Antibody designs against a bacterial DUF1543 domain-containing protein

Target sequence: MKLYLVHCGYYDPEISQGIYEFHVNFMVAAENFEMARANVKEKPEFKTKRMHVDGAQELEAVDGYRIELNSDASLAGESRVTPLHHRDLAPKKPIPSTS

Starting antibody Fv (heavy chain H:, light chain L:, each numbered sequentially): VH: QVQLVQSGAEVKKPGSSVKVSCKASGGIFISPQFSWVRQAPGQGLEWMGWIHRDNDMTNYAQKFQGRVIITADESSNTAYMELNSLKSEDTAVYYCAKSMPSVMIGGQWPKFKFLAIWGQGTMVTVSS VL: DIVLTQTPLSLPVSLGDQASISCRSSQSIVDSDGNTLFHWYLQKPGQSPKLLIYKASNRFSGVPDRFSGSGSGTDFTLKISRVEAEDLGVYFCSQTDGMGQQTFGAGTKLELK

Co-folded model of the target and the binder:
């Protein structure tokens, strides 16, 4: 089981008359690239937007750390992601003091 | 490392159809697009259309709209180009071609919308 | 529709000469990152076309550094600093739209005097 980043493209006919290509990245776990491609093709967004795969990477190791995937049945279902945001983005208006 | 091998030469009568195959082999097949380009004897290159194997989306040149059908078989990594209602001016070498897959460089995914890999060509002769 | 106009259509040279081929597009096309989708191909006698230059100025893998591309907007040039026998053939400029549709110029035949 390996970790893939799959780079996908699509066109939006309502923007630039479909000439401009848009891109989305998916993170998927699979045994090989063809299985990763199949997984991505089944995603609702991929089908709805009629996407295509433009590129892919297998993430073997990062900064000297090997990537290992361990199965956990309690995590089945949608991927769990924690978004991180810039803290220093200064608003044009005061931040509400109701904390 | 990816190679494109096309079907053999064909001789056809006017009004008939031809179907040329293009098989991709020799590597991981990431790039989804098969493009078809033809070249009449002594003439320049003429783009016919493409197919994306991932969604079967096609885009045809206006000149061939209604006469060309491009299909793909994902399981065999093969694309096909069918040209109907053949005329003598359709006598040409027909090429399949593919772009390079996008590879992340410096945190960006550069677009490679050029034809990097070409098949050997298939001569189609239309004569009465 | 995009029209690509190549000049000259025939370019007779002696080996060792500099060669310059021009291509003018009827309209400018760039990708979402602002990169020019303009390319050069060489077709040697009896062979399939081969990519030389992509995105106006980038040499494809294995292309000698005597080949250089330049230009932006609608005007593009391919230069060969010293023509060798293996450089003879027909040069095509090409422009790609955002959906991968290709337009080709009529070709420039580089041939011996």
């Amino acid at each position: 089981m390996k970790l893939y980043l799959v780079h996908c493209g699509y066109y939006d006919p309502e923007i630039s008359q479909g000439i401009y290509e848009f891109h989305v990245n998916f993170m998927v776990a699979a045994e090989n690239f063809e299985m990763a491609r199949a997984n991505v093709k089944e995603k609702p967004e991929f089908k709805t937007k009629r996407m295509h795969v433009d590129g892919a990477q297998e993430l073997e190791a990062v900064d000297g750390y090997r990537i290992e995937l361990n199965s956990d049945a309690s995590l089945a279902g949608e991927s769990r992601v924690t978004p991180l945001h810039h803290r220093d983005l200064a608003p044009k208006k005061p931040i509400p003091s109701t904390s | 490392q990816v190679q494109l091998v096309q079907s053999g030469a064909e001789v056809k009568k006017p009004g008939s159809s031809v179907k040329v195959s293009c098989k991709a082999s020799g590597g991981i097949f990431i790039s989804p697009q098969f493009s078809w380009v033809r070249q009449a004897p002594g003439q320049g290159l003429e783009w016919m259309g493409w197919i994306h194997r991932d969604n079967d989306m096609t885009n045809y040149a206006q000149k061939f709209q209604g006469r060309v059908i491009i299909t793909a078989d994902e399981s065999s990594n093969t694309a096909y180009m069918e040209l109907n209602s053949l005329k003598s001016e359709d006598t040409a070498v027909y090429y399949c071609a593919k772009s390079m897959p996008s590879v992340m460089i410096g945190g960006q995914w550069p677009k490679f919308k050029f034809l990097a890999i070409w098949g050997q060509g298939t001569m189609v002769t239309v004569s009465s | 529709d995009i029209v690509l106009t190549q000049t000259p259509l025939s370019l007779p040279v002696s080996l060792g000469d500099q060669a310059s081929i021009s291509c003018r597009s009827s309209q400018s096309i760039v990708d979402s990152d602002g990169n020019t989708l303009f390319h050069w191909y060489l077709q040697k006698p009896g062979q399939s076309p081969k990519l030389l230059i992509y995105k106006a100025s980038n040499r494809f893998s294995g292309v000698p550094d005597r080949f250089s591309g330049s230009g932006s907007g609608t005007d593009f040039t391919l230069k060969i600093s010293r023509v060798e026998a293996e450089d003879l053939g027909v040069y095509f400029c090409s422009q790609t739209d955002g959906m991968g549709q290709q337009t080709f110029g009529a070709g420039t035949k580089l041939e011996l005097k």

Every structure here, and every gain, loss or tie, is computed rather than measured.

1. Problem: The starting design is the current lead. How does it fare with histidine in place of H:Arg53 (CDR-H2), which lies near the like-charged target Arg37, and arginine in place of H:Pro101 (CDR-H3), which grazes target Asp54? Solution: The pair ranks worse and is dropped. No reliable pose emerges. Any relief of repulsion may be outweighed by losing proline's rigidity.

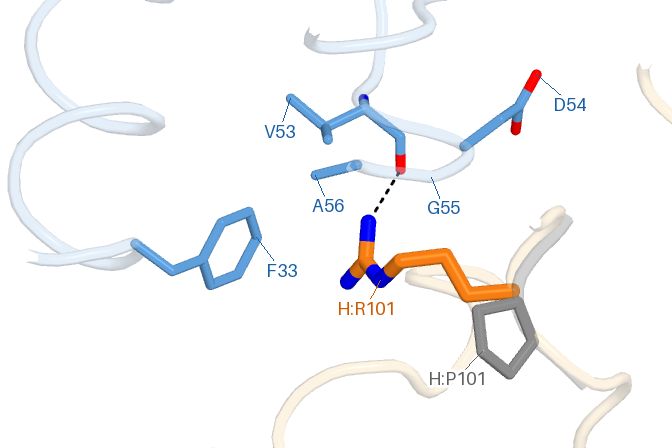
Arginine in place of H:Pro101 near target Val53, Asp54 and Gly55, with old side chains gray, new ones orange and target residues blue. Each close-up shows one of several predicted models, with close polar atoms joined by dashes; the text counts only contacts that most of the models share.

2. Problem: H:Pro32 (CDR-H1) and H:Asp54 (CDR-H2) both rest against target His52 and Val53. The aspartate also salt-bridges target Arg37 and hydrogen-bonds with Lys41 and Val53. What follows from phenylalanine and tryptophan in their respective places? Solution: The calculation strongly disfavors this design. Its placement is uncertain, but two large rings probably crowd the site while removing a complementary charge.

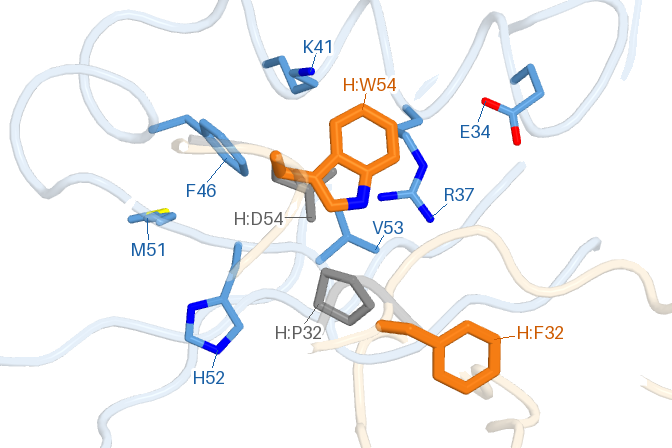
Phenylalanine in place of H:Pro32 and tryptophan in place of H:Asp54, overlaid on the earlier pose near target Arg37, His52 and Val53.

3. Problem: In CDR-H1, H:Ile28 contacts target Phe33, and the H:Phe29 backbone hydrogen-bonds to target Arg37. What about glutamate in place of H:Ile28 and tyrosine in place of H:Phe29? Solution: Binding is less likely, by the model, and the lead stands. The new contacts are unresolved, though a carboxylate plausibly suits Phe33's ring less than isoleucine does.

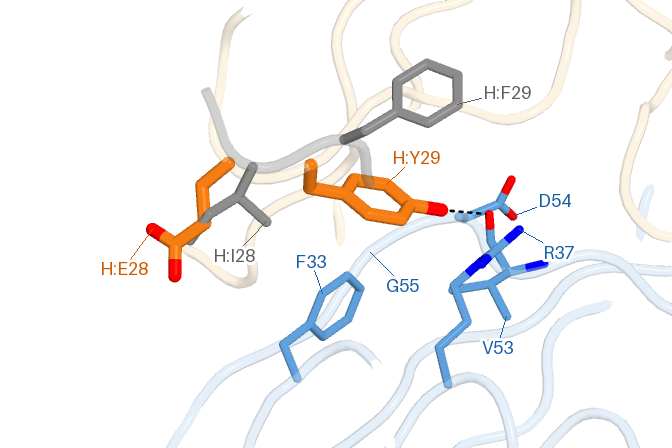
Glutamate in place of H:Ile28 and tyrosine in place of H:Phe29, near target Phe33 and Arg37.

4. Problem: H:His52 (CDR-H2) touches and hydrogen-bonds to target His52, while L:Gly100 (CDR-L3) has no lasting contact. How do tyrosine in place of H:His52 and asparagine in place of L:Gly100 compare? Solution: This design ranks better and becomes the current lead. The tyrosine stays against target His52 and both touches and hydrogen-bonds to target Tyr11, which also gains a bond from the L:Gly98 backbone. The longer ring's reach may help, although the asparagine could contribute without steady contact.

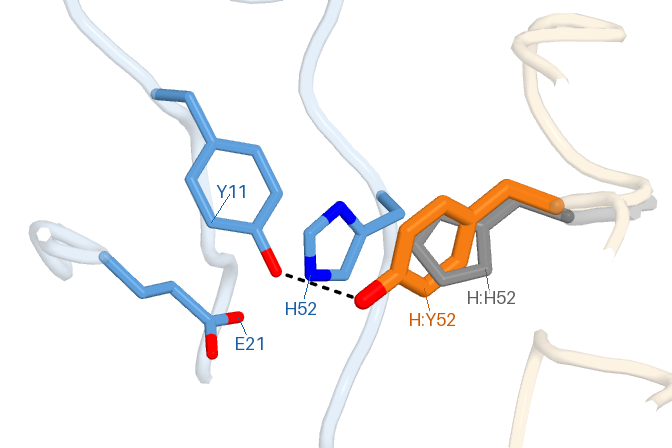
Tyrosine in place of H:His52, near target Tyr11 and His52.

5. Problem: H:Ser102 (CDR-H3) lies against target Asp54, bonded backbone to backbone. What happens with aspartate in its place, plus proline in place of L:Gly98, whose backbone bonds to target Tyr11? Solution: The ranking is essentially unchanged, so neither swap is kept. The aspartate preserves the backbone bond despite the neighboring like charge, and the proline only brushes target Tyr11 and Ile19. Gains elsewhere, including a salt bridge from H:Asp54 to target Lys41, may offset the losses.

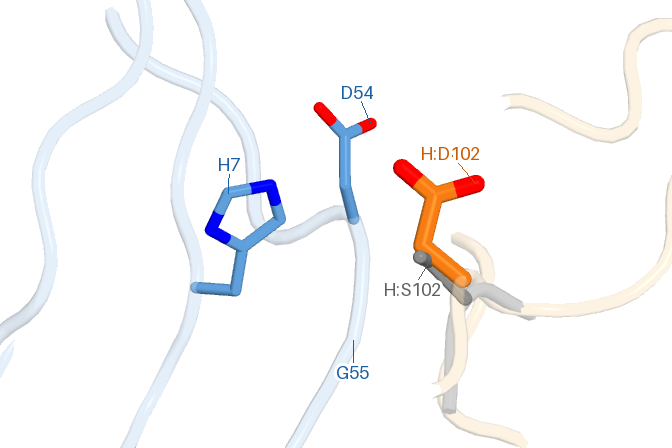
Aspartate in place of H:Ser102, near target Asp54.

6. Problem: H:Trp109 (CDR-H3) covers target strand residues Leu5, His7, Gly55, Ala56 and Gln57. What is the effect of lysine in its place, with alanine in place of H:Ser102 beside target Asp54? Solution: The design ranks far worse, and the model cannot place it confidently. Alanine could still make the backbone bond, so suspicion falls on trading a broad ring for a thin, charged chain.

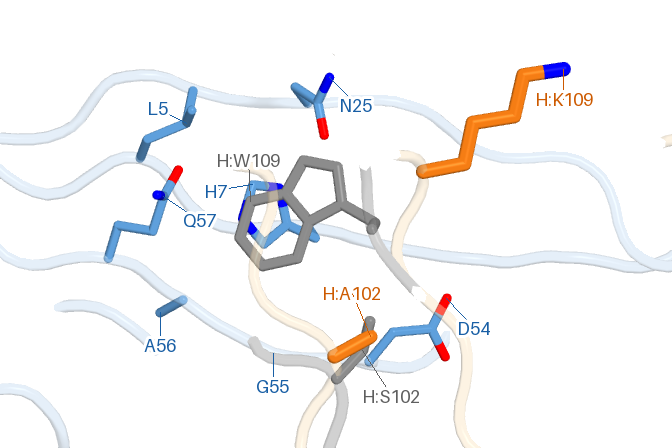
Alanine in place of H:Ser102 and lysine in place of H:Trp109, near target Leu5, His7 and Asp54.

7. Problem: H:Asn55 (CDR-H2) hydrogen-bonds to the backbone of target Arg50 and Met51, and H:Met104 (CDR-H3) leans on target Gln57. How do glutamine in place of H:Asn55 and threonine in place of H:Met104 fare? Solution: By the model, binding becomes much less likely. No dependable pose results; glutamine may overshoot the target loop, and threonine may fall short of Gln57.

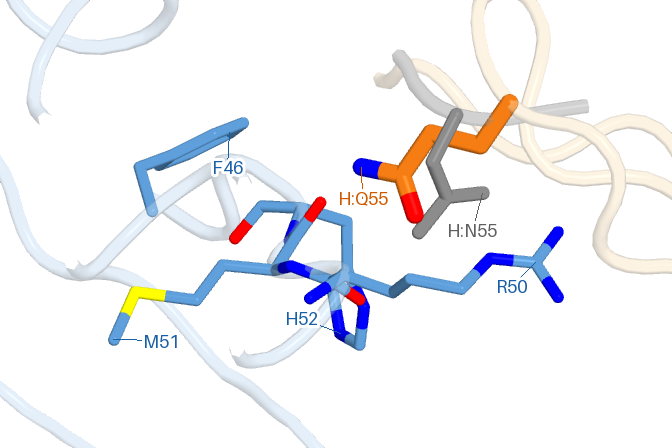
Glutamine in place of H:Asn55, overlaid on the earlier pose near target Arg50 and Met51.

8. Problem: H:Ile30 (CDR-H1) nestles against target Phe33 and Gly55. What comes of leucine in its place, together with tyrosine in place of H:Trp109 on the target's strands? Solution: The pair is heavily disfavored by the calculation and yields no trustworthy pose. Both swaps are conservative, which suggests that exact shape matters at one or both sites.

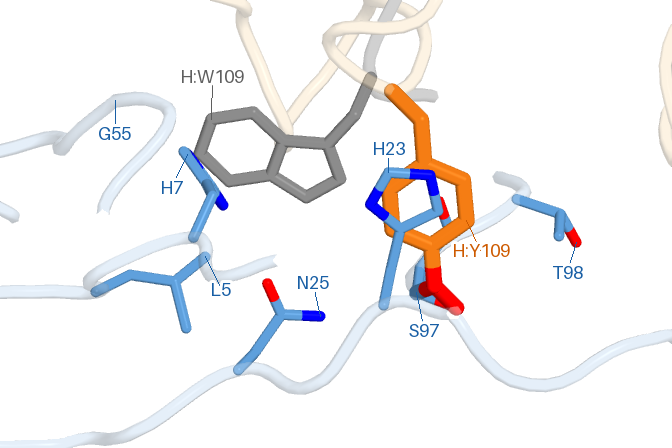
Tyrosine in place of H:Trp109, near target Leu5, His7 and Gly55.

9. Problem: H:Lys111 (CDR-H3) rests on target His23. What does glutamate in its place do? Solution: It ranks about level with the current lead and is set aside. Glutamate rests on His23 too, suggesting that this contact tolerates either charge.

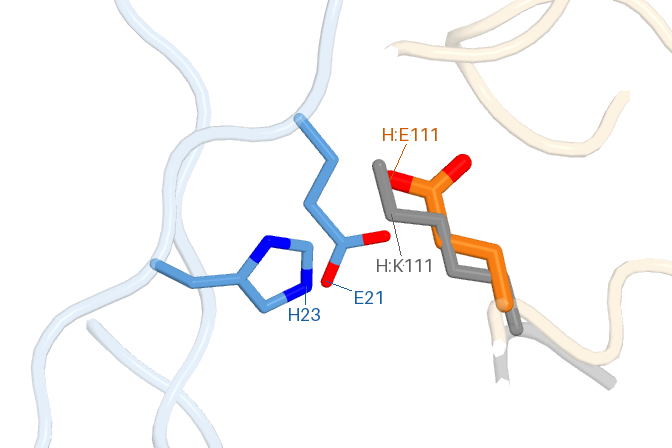
Glutamate in place of H:Lys111, near target Glu21 and His23.

10. Problem: H:Met57 (CDR-H2) contacts target Arg50, and L:Met99 (CDR-L3) contacts target Tyr11 and Ile19. What about glutamate in place of H:Met57 and glycine in place of L:Met99? Solution: A far worse ranking follows, with the pose left uncertain. Glutamate might pair with Arg50, but shedding both methionines probably costs too much nonpolar contact.

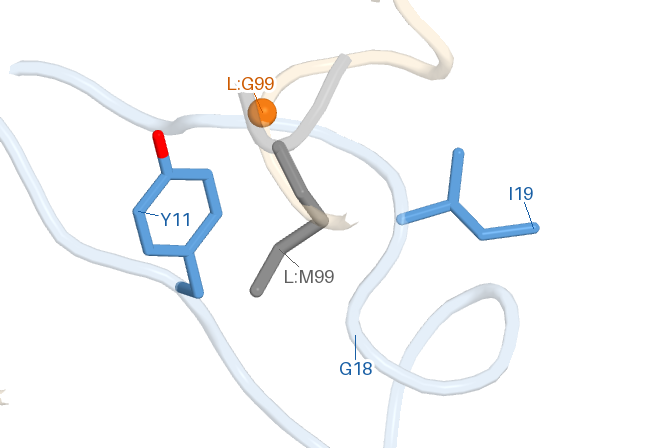
Glycine in place of L:Met99, near target Tyr11 and Ile19.

11. Problem: H:Ile30 sits against target Phe33 and Gly55, and H:Pro32 against target His52 and Val53. How does the design respond to glutamine in place of H:Ile30 and serine in place of H:Pro32? Solution: The calculation favors it, making it the current lead. The glutamine's backbone bonds to target Arg37, and the serine makes only glancing contacts. H:Ile28 now meets target Phe33, and H:Phe29 meets Arg37 and Ala56, so removing proline may let the loop resettle.

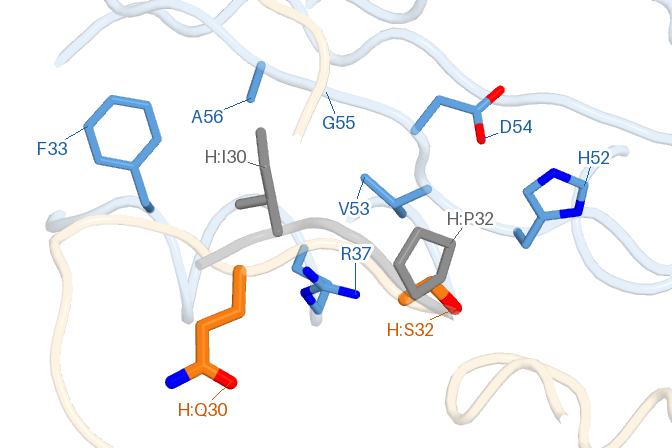
Glutamine in place of H:Ile30 and serine in place of H:Pro32, near target Phe33, Arg37 and Val53.

12. Problem: H:Ser32 skims target Arg37, His52 and Val53. What changes with glycine in its place? Solution: The design ranks worse, so serine stays. Glycine brushes only Val53, and H:Phe29 loses its packing against target Arg37, Val53 and Gly55. Glycine may leave the loop too loose.

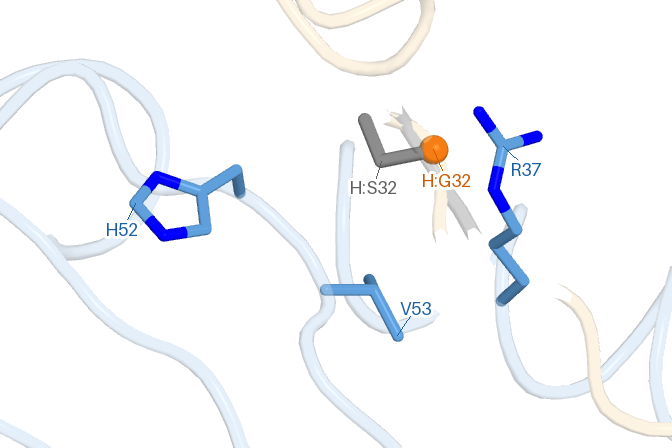
Glycine in place of H:Ser32, near target Arg37, His52 and Val53.

13. Problem: In the current lead, H:Lys111 is only just in contact with target His23. How does glutamate in its place fare here? Solution: This design is more likely to bind, by the model, and takes the lead. Glutamate both presses against His23 and hydrogen-bonds to it, a plausible source of the gain. The same swap was neutral in design 9, so its value appears to depend on the CDR-H1 sequence.

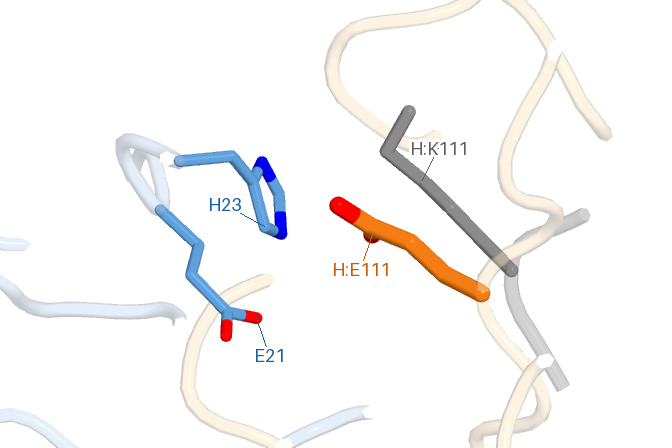
Glutamate in place of H:Lys111, beside target Glu21 and His23.

14. Problem: H:Tyr52 hydrogen-bonds to target Tyr11 and His52, and H:Ser102 pairs its backbone with target Asp54. What results from arginine in place of H:Tyr52 and glycine in place of H:Ser102? Solution: The calculation disfavors the pair by a wide margin and settles on no clear pose. Arginine may fit poorly between the two target rings, and glycine may slacken CDR-H3.

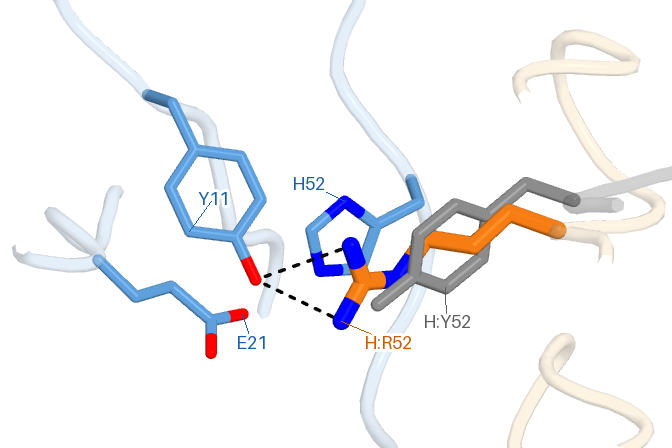
Arginine in place of H:Tyr52, near target Tyr11 and His52.

15. Problem: H:Met104 touches target Gln57, and H:Trp109 spans the strands from target Leu5 to Gln57. What about serine in place of H:Met104 and asparagine in place of H:Trp109? Solution: The result ranks far worse. The antibody shifts, the serine's backbone bonds to Gln57, and the asparagine merely grazes target His7. Small polar groups apparently cannot replace the lost packing.

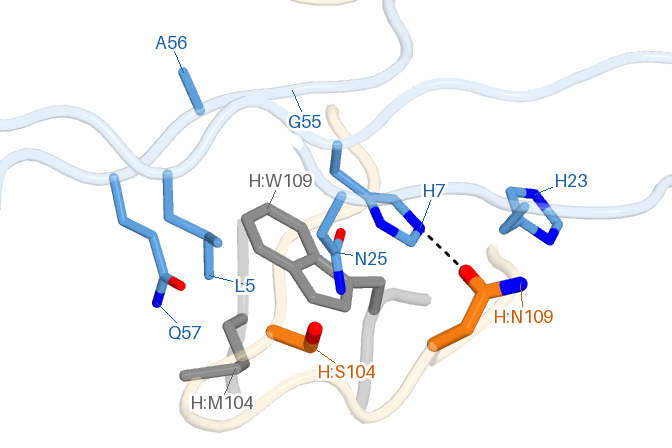
Serine in place of H:Met104 and asparagine in place of H:Trp109, near target His7 and Gln57.

16. Problem: H:Gln30 bonds through its backbone to target Arg37, while H:Pro110 (CDR-H3) has no persistent contact. How do isoleucine in place of H:Gln30 and glutamate in place of H:Pro110 compare? Solution: They rank better, and both are kept. The restored isoleucine retains the bond and contacts target Phe33 and Gly55, while H:Ser32 gains a backbone pairing with target Val53. Nonpolar packing may explain the gain, though the glutamate, still without steady contact, could act through loop shape.

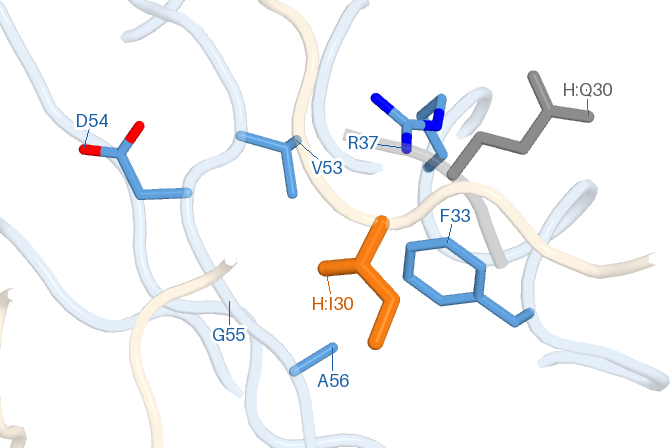
Isoleucine in place of H:Gln30, near target Phe33, Arg37 and Gly55.

Design 16 is the best overall and ranks far better than the start, with a confidently predicted interface. It carries H:Ser32, H:Tyr52, H:Glu110, H:Glu111 and L:Asn100.

Final sequence: VH: QVQLVQSGAEVKKPGSSVKVSCKASGGIFISSQFSWVRQAPGQGLEWMGWIYRDNDMTNYAQKFQGRVIITADESSNTAYMELNSLKSEDTAVYYCAKSMPSVMIGGQWEEFKFLAIWGQGTMVTVSS VL: DIVLTQTPLSLPVSLGDQASISCRSSQSIVDSDGNTLFHWYLQKPGQSPKLLIYKASNRFSGVPDRFSGSGSGTDFTLKISRVEAEDLGVYFCSQTDGMNQQTFGAGTKLELK

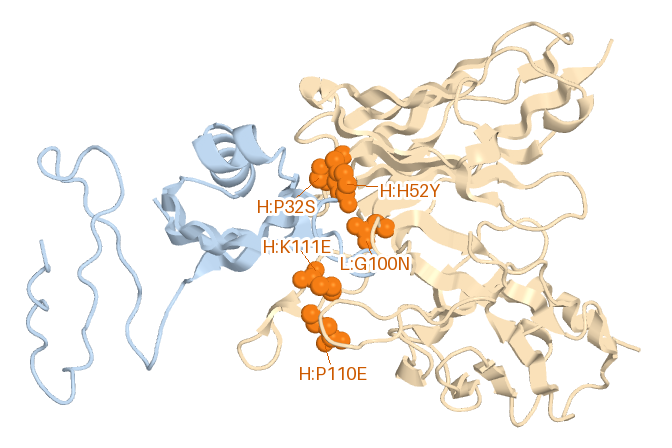
The final complex, with the target pale blue, the binder pale orange and side chains that differ from the start as orange spheres.

Against this target, the predictions favor nonpolar bulk at several sites: H:Trp109 over target Leu5, His7, Gly55 and Ala56, isoleucines H:Ile28 and H:Ile30 against target Phe33, and methionines H:Met57, H:Met104 and L:Met99 against target Arg50, Gln57 and Tyr11, respectively.

Around these, they favor well-placed polar groups. H:Asp54 supplies an acid for target Arg37, H:Asn55 a short amide for the target Arg50 and Met51 backbone, and H:Tyr52 a hydroxyl-bearing ring between target Tyr11 and His52. H:Glu111 meets target His7 and His23, while L:Asn100 bonds to target Tyr11 and Glu21 in the final model. Small H:Ser32 and H:Ser102 pair backbones with target Val53 and Asp54.

The predictions argue against glycine at H:32, large rings at H:32 and H:54 together, replacing H:Trp109, lengthening H:Asn55 and stripping away the methionines. Only the first of these rests on a single swap, so the others are less certain position by position.